Side-chain swaps in a nanobody designed against YaaA

The target was the S4 domain-containing protein YaaA from Bacillota.

Target sequence: MIVKIHTQYITLGQFLKLAGLISTGGQARKFIEDNKILVNGAAAQQRGKKIHPGDLVIVNKNEYTVTR

Starting nanobody, numbered sequentially along the chain: EVQLVESGGGLVQPGGSLRLSCAASGSTSNIIFKAWYRQAPGKGRELVAGISSGGNTYYADSVKGRFTISRDNAKNTLYLQMNSLRPEDTAVYYCAFIEWLPGSLPTEDYWGQGTLVTVSS

Backbone model:
């Protein structure tokens, strides 16, 4: 799945909302606690984590490529 | 439950090539990301390249265009083709497999013991 962004980066919380995995930013912390999220193979545990174009985001078994 | 053994390291001149292999034993059906990391003397471990279960790849900027990650699912083996090697590629290279299981089940990240690559005249 491709997630297109128009900025230098977005936060993990913004990514989750943009990808349709949560409905509001307030849901981000619980979602991160309840699911496995990798950014380029590294566990991502904070909603403020920066995600850049070219990053590979994996949420459980679902894969997202971030592009500009 | 997964054991990883790297091979293919060695001494090579600048501009040369090596192909690293990572043989996995055990079940890899719950592995969501397979990767090569490296650690140079006195430095931290860094991601070199990765491949997801769906075949999406990631490369560090320092190796783009020179290194290619690939896999053979039938042989349960991960590869790293390293071309145009430079002295700064000298490091111990590690294979890593990252597991995910549904629910609250504990998961593991599996690591090999490493294989040394030395690029020197």
């Amino acid at each position: 799945m491709i997630v297109k962004i128009h900025t230098q980066y977005i936060t993990l919380g913004q990514f989750l909302k943009l990808a349709g995995l949560i409905s509001t930013g307030g849901q981000a912390r619980k979602f991160i606690e309840d699911n496995k999220i990798l950014v380029n193979g590294a566990a991502a545990q904070q909603r403020g984590k920066k995600i850049h174009p070219g990053d590979l985001v994996i949420v459980n078994k679902n894969e997202y490529t971030v592009t500009r | 439950e997964v054991q990883l053994v790297e091979s293919g390291g060695g001494l090579v001149q600048p501009g040369g090539s090596l192909r690293l292999s990572c043989a996995a034993s055990g079940s890899t059906s719950n592995i969501i990301f397979k990767a090569w990391y490296r650690q140079a003397p006195g430095k931290g471990r860094e991601l070199v390249a990765g491949i997801s279960s769906g075949g999406n790849t990631y490369y560090a900027d320092s190796v783009k265009g020179r290194f290619t990650i690939s896999r053979d699912n039938a042989k349960n083996t991960l590869y790293l083709q390293m071309n145009s090697l430079r002295p700064e590629d000298t490091a111990v290279y590690y294979c890593a497999f990252i597991e995910w299981l549904p629910g609250s089940l504990p998961t593991e990240d599996y690591w090999g013991q490493g294989t040394l690559v030395t690029v020197s005249s």

All structures and outcomes were computed rather than measured, with each change judged from the predicted interface.

1. F33P was flagged as probably binding far more loosely than the starting design, which remained the current lead. The binder's Phe33, in CDR1, had rested against target Asn40, Gly41, Leu56 and Ile58. With proline there, no reliable complex emerged. Proline lacks the reach of an aromatic ring and restricts the backbone, and either effect could have undone the fit.

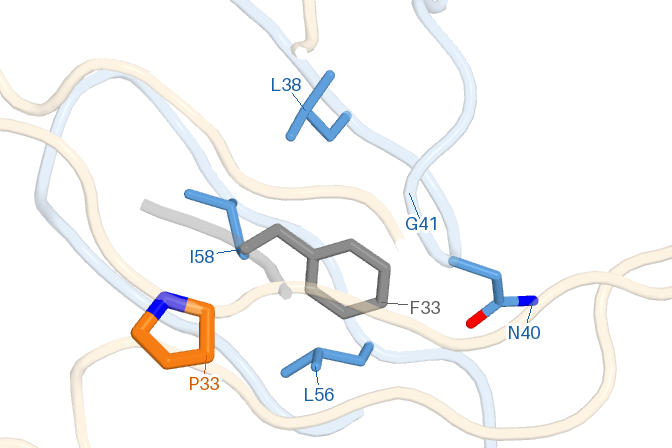
F33P laid onto the earlier design's pose near target Asn40, Gly41, Leu56 and Ile58, with the old side chain gray, the new one orange and target residues blue. Each close-up shows one of several predicted models, with close polar atoms joined by dashes; the description keeps to bonds found in a majority of the models.

2. Predicted binding by the N56D, Y58K variant trailed that of the current lead, so neither CDR2 swap was kept. The binder's Asn56 had packed against target Leu56 and hydrogen-bonded to target Glu63. Aspartate preserved the packing but put a negative charge beside that glutamate. Binder Lys58 kept the tyrosine's contact with target Asn40 and added a hydrogen bond to the backbone of target Gly54. Charge repulsion was a plausible cost, although the two swaps could not be separated.

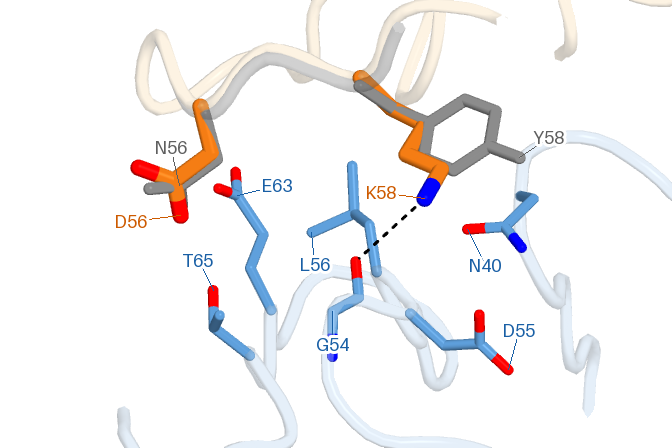
N56D and Y58K near target Asn40, Gly54, Leu56 and Glu63.

3. Our modelling estimated that F33L, N56D, W100F and D109E together greatly diminished binding, and they were dropped. In the current lead's CDR3, Trp100 lay against target Lys36, Asn60 and Lys61 and hydrogen-bonded to Asn60, while Asp109 formed a salt bridge with Lys36. The variant could not be placed on the target with confidence. Losing the ring at binder position 33 and bringing an acid toward target Glu63 were both suspects, but no single cause could be assigned.

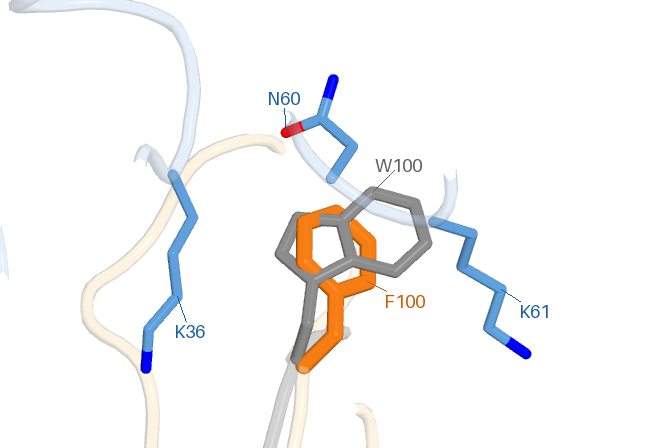
W100F laid onto the earlier design's pose beside target Lys36, Asn60 and Lys61.

4. I called the combination of S53K, G55S, N56D and W100F a predicted loss for binding, and the current lead stood. In CDR2, Lys53 reached target Glu63 through its backbone, without the salt bridge its charge might suggest. Ser55 made no lasting contact, and Asp56 again sat close to the like-charged Glu63. Binder Phe100 covered the same target residues as tryptophan but, lacking a ring nitrogen, lost the hydrogen bond to Asn60. The binder's Phe33 also traded target Leu56 for Leu38, suggesting a shifted fit.

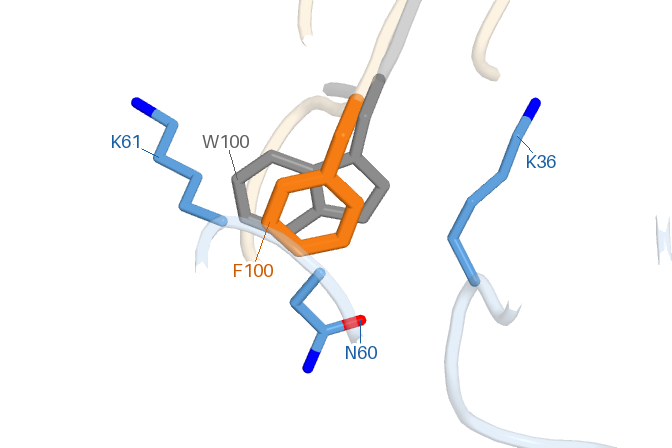
W100F beside target Lys36, Asn60 and Lys61.

5. The computed consequence of G54I with G55D was greatly weakened binding, and the pair was discarded. The binder's Gly54 had made a backbone hydrogen bond to target Glu63, which its neighbour Gly55 only brushed. The variant gave no dependable binding pose. Glycines allow tight turns, so a branched side chain may have strained this part of CDR2, and the new aspartate may have repelled Glu63.

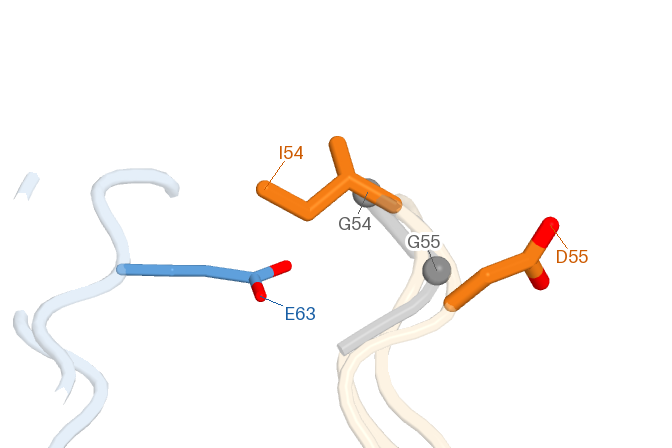
G54I and G55D near target Glu63.

6. The S52G change was predicted to help binding, and this variant became the current lead. The binder's Ser52, in CDR2, had both packed against target Glu63 and hydrogen-bonded to it. Glycine only grazed target Leu56, Ile58 and Glu63, but binder Ser53 gained a backbone hydrogen bond to Glu63. Removing the side chain may have let the loop settle more comfortably around the glutamate. A residue with a hydrogen bond of its own could therefore still be worth replacing.

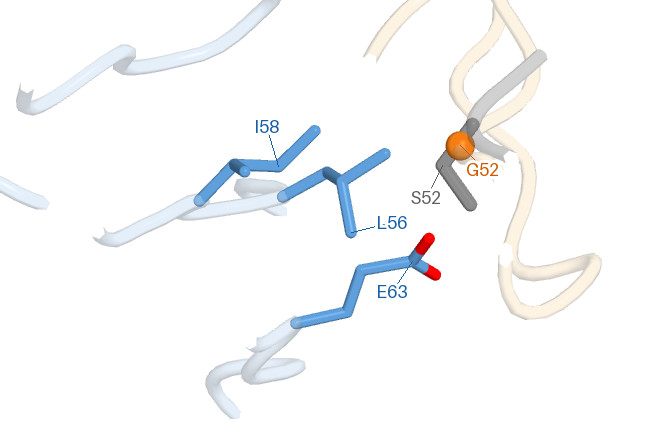
S52G near target Leu56, Ile58 and Glu63.

7. The set N30D, G54S, N56Y and T57N was flagged as probably much looser than the current lead and was set aside. The binder's Asn56 had engaged target Glu63 through both backbone and side chain. Tyrosine gave up those hydrogen bonds to lie against target Leu56 and Thr65. Binder Ser54 added a hydrogen bond to Glu63, while Asp30 and Asn57 made no stable contacts. In CDR1, Ile32 lost target Leu38 and Ile58, and Phe33 lost target Asn40. These losses apparently outweighed the gains, which included a regained salt bridge from binder Asp109 to target Lys36.

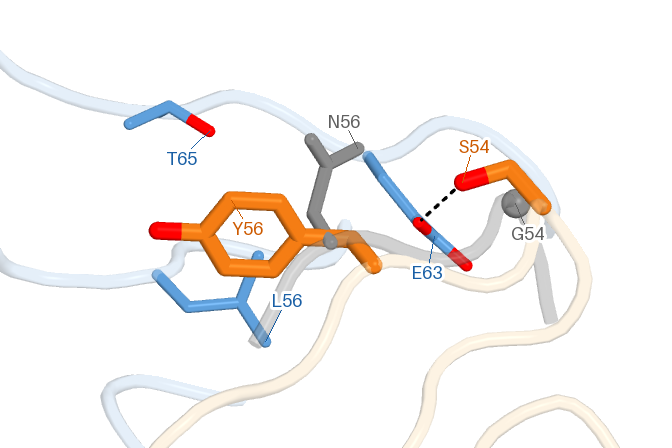
N56Y and G54S near target Leu56, Glu63 and Thr65.

8. Modelled binding by the N30L, F33L, S53A, G54V variant fell far behind that of the current lead, which stayed in place. Binder Leu33 retained only target Ile58, losing the ring's contacts with Asn40, Gly41 and Leu56. Binder Ala53 kept the backbone bond to target Glu63 but had no hydroxyl for the side-chain bond. Binder Val54 kept its backbone bond and leaned on Glu63, while Leu30 found no partner. The changes at 33 and 53 offered the clearest explanation, suggesting that a hydrophobic side chain alone could not replace phenylalanine's broad, flat surface.

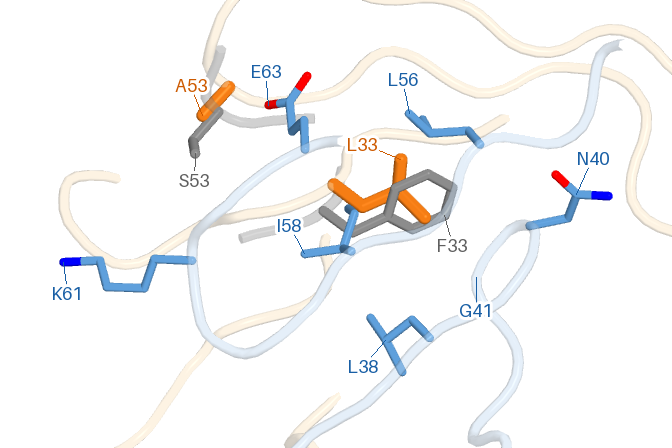
F33L and S53A near target Asn40, Gly41, Leu56, Ile58 and Glu63.

9. Our modelling estimated that I32V, G54S, L105N and T107P boosted binding, and all four passed into the current lead. Binder Val32 touched the target more lightly than isoleucine had, while Ser54 kept the backbone bond to target Glu63 and added packing against it. In CDR3, Asn105 skimmed target Lys36, and Pro107 skimmed target Leu38 and Ala43. The binder's Trp100 gained contact with Leu38, its Tyr58 reached target Asp55, and the backbone bond to Lys36 passed from binder Glu99 to Leu101. Proline may have helped reshape CDR3, but no swap was isolated, and G54S had also appeared in the poorly rated variant 7.

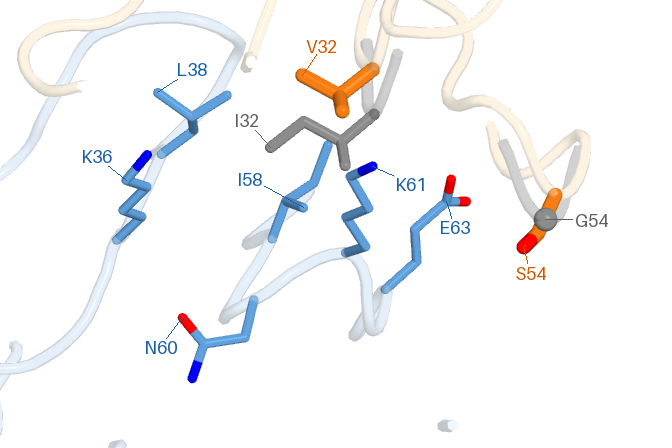
I32V and G54S near target Leu38, Ile58, Lys61 and Glu63.

10. I judged F33H, S53L, Y58S and W100S a heavy predicted loss for binding, and none was retained. In the current lead, Phe33 covered its usual patch, Ser53 hydrogen-bonded to target Glu63, Tyr58 lay against target Asn40, Gly54 and Asp55, and Trp100 lay against target Lys36, Ile37 and Leu38. No convincing complex was found for the variant. Replacing the large aromatics with smaller, polar residues probably stripped packing from all three CDRs, while leucine could not supply serine's hydroxyl.

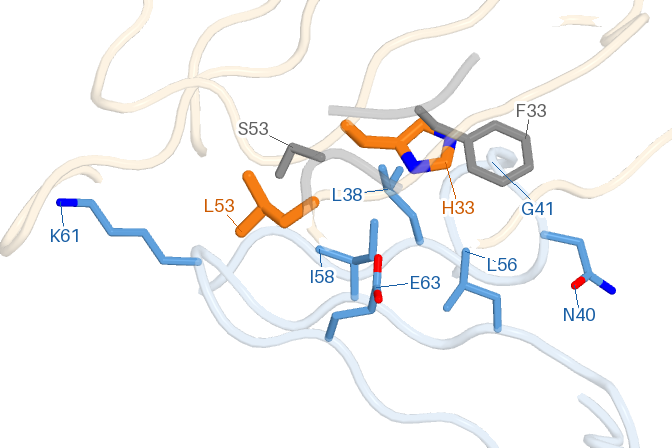
F33H and S53L near target Asn40, Gly41, Leu56, Ile58 and Glu63.

11. The expected consequence of N56R with T57I was much weaker binding, leaving the current lead unchanged. Arginine might have seemed a natural partner for target Glu63, which the binder's Asn56 had hydrogen-bonded. Instead it lay against target Met1 and Leu56 and formed no salt bridge. Binder Ile57 lost threonine's faint contact with target Gly54. The result suggested that a short, neutral hydrogen-bond donor suited position 56, where a long side chain could miss the glutamate despite its opposite charge.

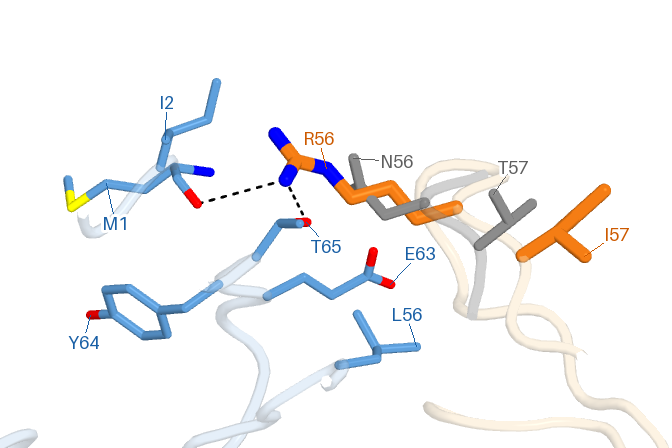
N56R and T57I near target Met1, Leu56 and Glu63.

12. The G52V and P107F changes were together predicted to hurt binding badly, and both were left behind. Binder Val52 pressed against target Leu56, Ile58 and Glu63, where glycine had made only slight contact. Binder Phe107 lay against target Lys36, away from proline's place near Leu38 and Ala43. Meanwhile, the binder's Ser53 lost its side-chain bond to Glu63, although Ser54 gained one, and its Tyr58 lost target Asp55. The added bulk may have nudged the loops out of their preferred positions.

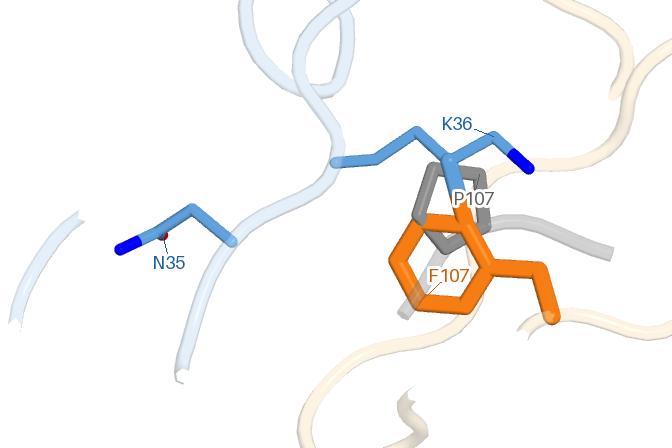
P107F near target Asn35 and Lys36, with the old binder laid onto the new pose.

13. N30S was flagged as probably indistinguishable in binding from the current lead, which kept its asparagine. The binder's Asn30, in CDR1, had only brushed target Lys61, and serine made no persistent contact. This position appeared to lie at the rim of the interface, where one small polar residue served about as well as another.

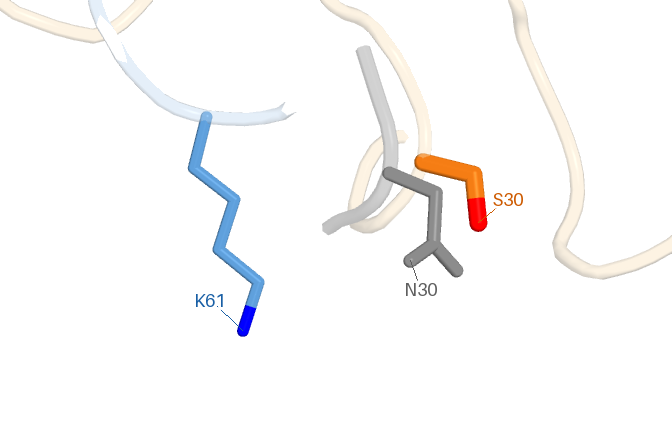
N30S near target Lys61.

14. Predicted binding by the P106D, D109G variant surpassed that of the current lead, and it took over. Neither original CDR3 residue had been in steady contact with the target, so removing binder Asp109 no longer cost a salt bridge to target Lys36. Binder Asp106 just reached target Gln45, and Gly109 made no lasting contact. Next door, binder Pro107 now sat firmly against target Leu38. The swaps' own contacts explained little, and the benefit may have come from an adjusted loop shape.

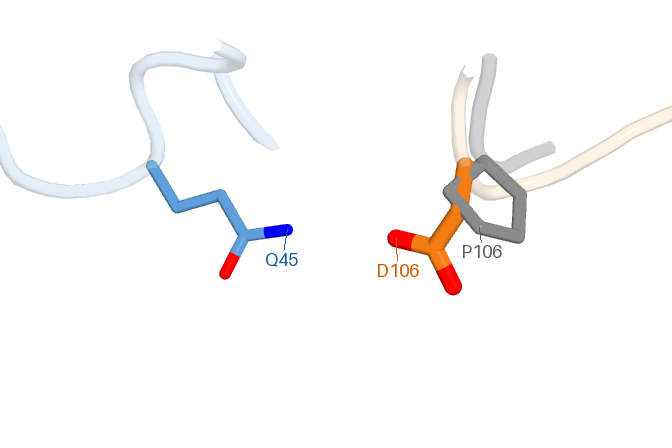
P106D near target Gln45.

15. Our modelling estimated that F33L, Y58Q, I98A and S104K sharply reduced binding, and the current lead was retained. The binder's Phe33 and Tyr58 had both rested on target Asn40 and between them covered much of the surrounding surface. In CDR3, Ile98 had lightly touched target Gly41, and Ser104 had lightly touched target Lys36. The variant yielded no trustworthy pose. Losing both rings was a likely cause, though placing a lysine near Lys36 could have added repulsion.

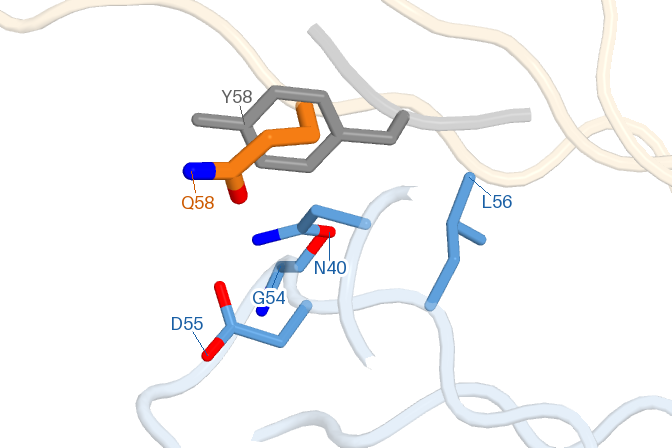
Y58Q near target Asn40, Gly54, Asp55 and Leu56.

16. I rated G52F a large predicted loss for binding, and glycine stayed. The binder's Gly52 had sat just within reach of target Leu56, Ile58 and Glu63. With phenylalanine there, the binder had no well-defined placement. Although the nearby leucine and isoleucine might seem to invite a hydrophobic partner, there was probably no room for one. This agreed with the gain from removing serine and the poor showing of the valine-containing variant.

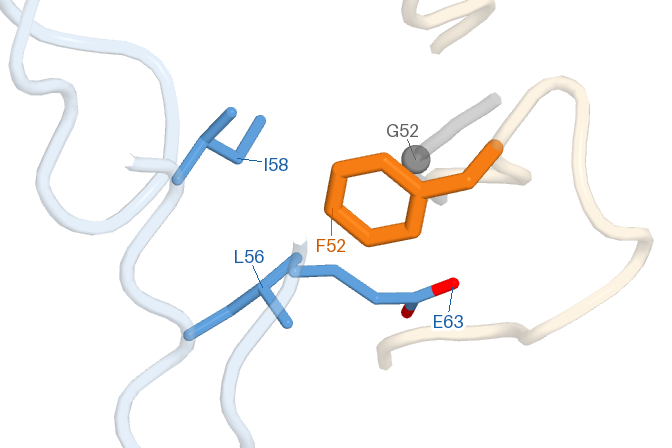
G52F near target Leu56, Ile58 and Glu63.

The best design overall was variant 14, carrying I32V, S52G, G54S, L105N, P106D, T107P and D109G. Its interface was modelled with confidence, and its predicted binding was far better than that of the starting design.

Final sequence: EVQLVESGGGLVQPGGSLRLSCAASGSTSNIVFKAWYRQAPGKGRELVAGIGSSGNTYYADSVKGRFTISRDNAKNTLYLQMNSLRPEDTAVYYCAFIEWLPGSNDPEGYWGQGTLVTVSS

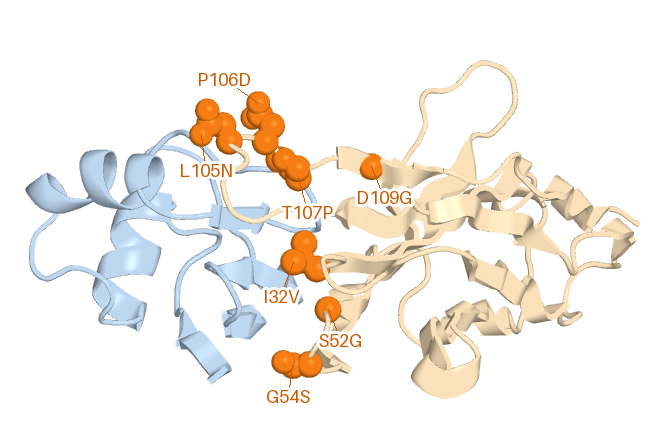
The whole final complex, with the target pale blue, the binder pale orange and side chains that differ from the start shown as orange spheres.

Against this target, the predictions favored phenylalanine at binder position 33, spanning target Asn40, Gly41, Leu56 and Ile58. Every variant that replaced it fared far worse, although only proline was tested alone. They also favored keeping binder Tyr58 against target Asn40, Gly54 and Asp55, and binder Trp100 against target Lys36 and Leu38, though these were only ever changed alongside other residues.

Around target Glu63, the predictions favored a compact, uncharged CDR2, with no side chain at 52 and with Ser53, Ser54 and Asn56 offering backbone hydrogen bonds, supplemented by the asparagine's amide. Target Leu38 was met by binder Val32 and Pro107, and target Lys36 by the backbone of binder Leu101, with no need for a salt bridge. The changes to avoid, by these predictions, were bulk at 52, acids beside Glu63, long or bulky side chains at 56, and loss of the aromatic rings at 33, 58 and 100.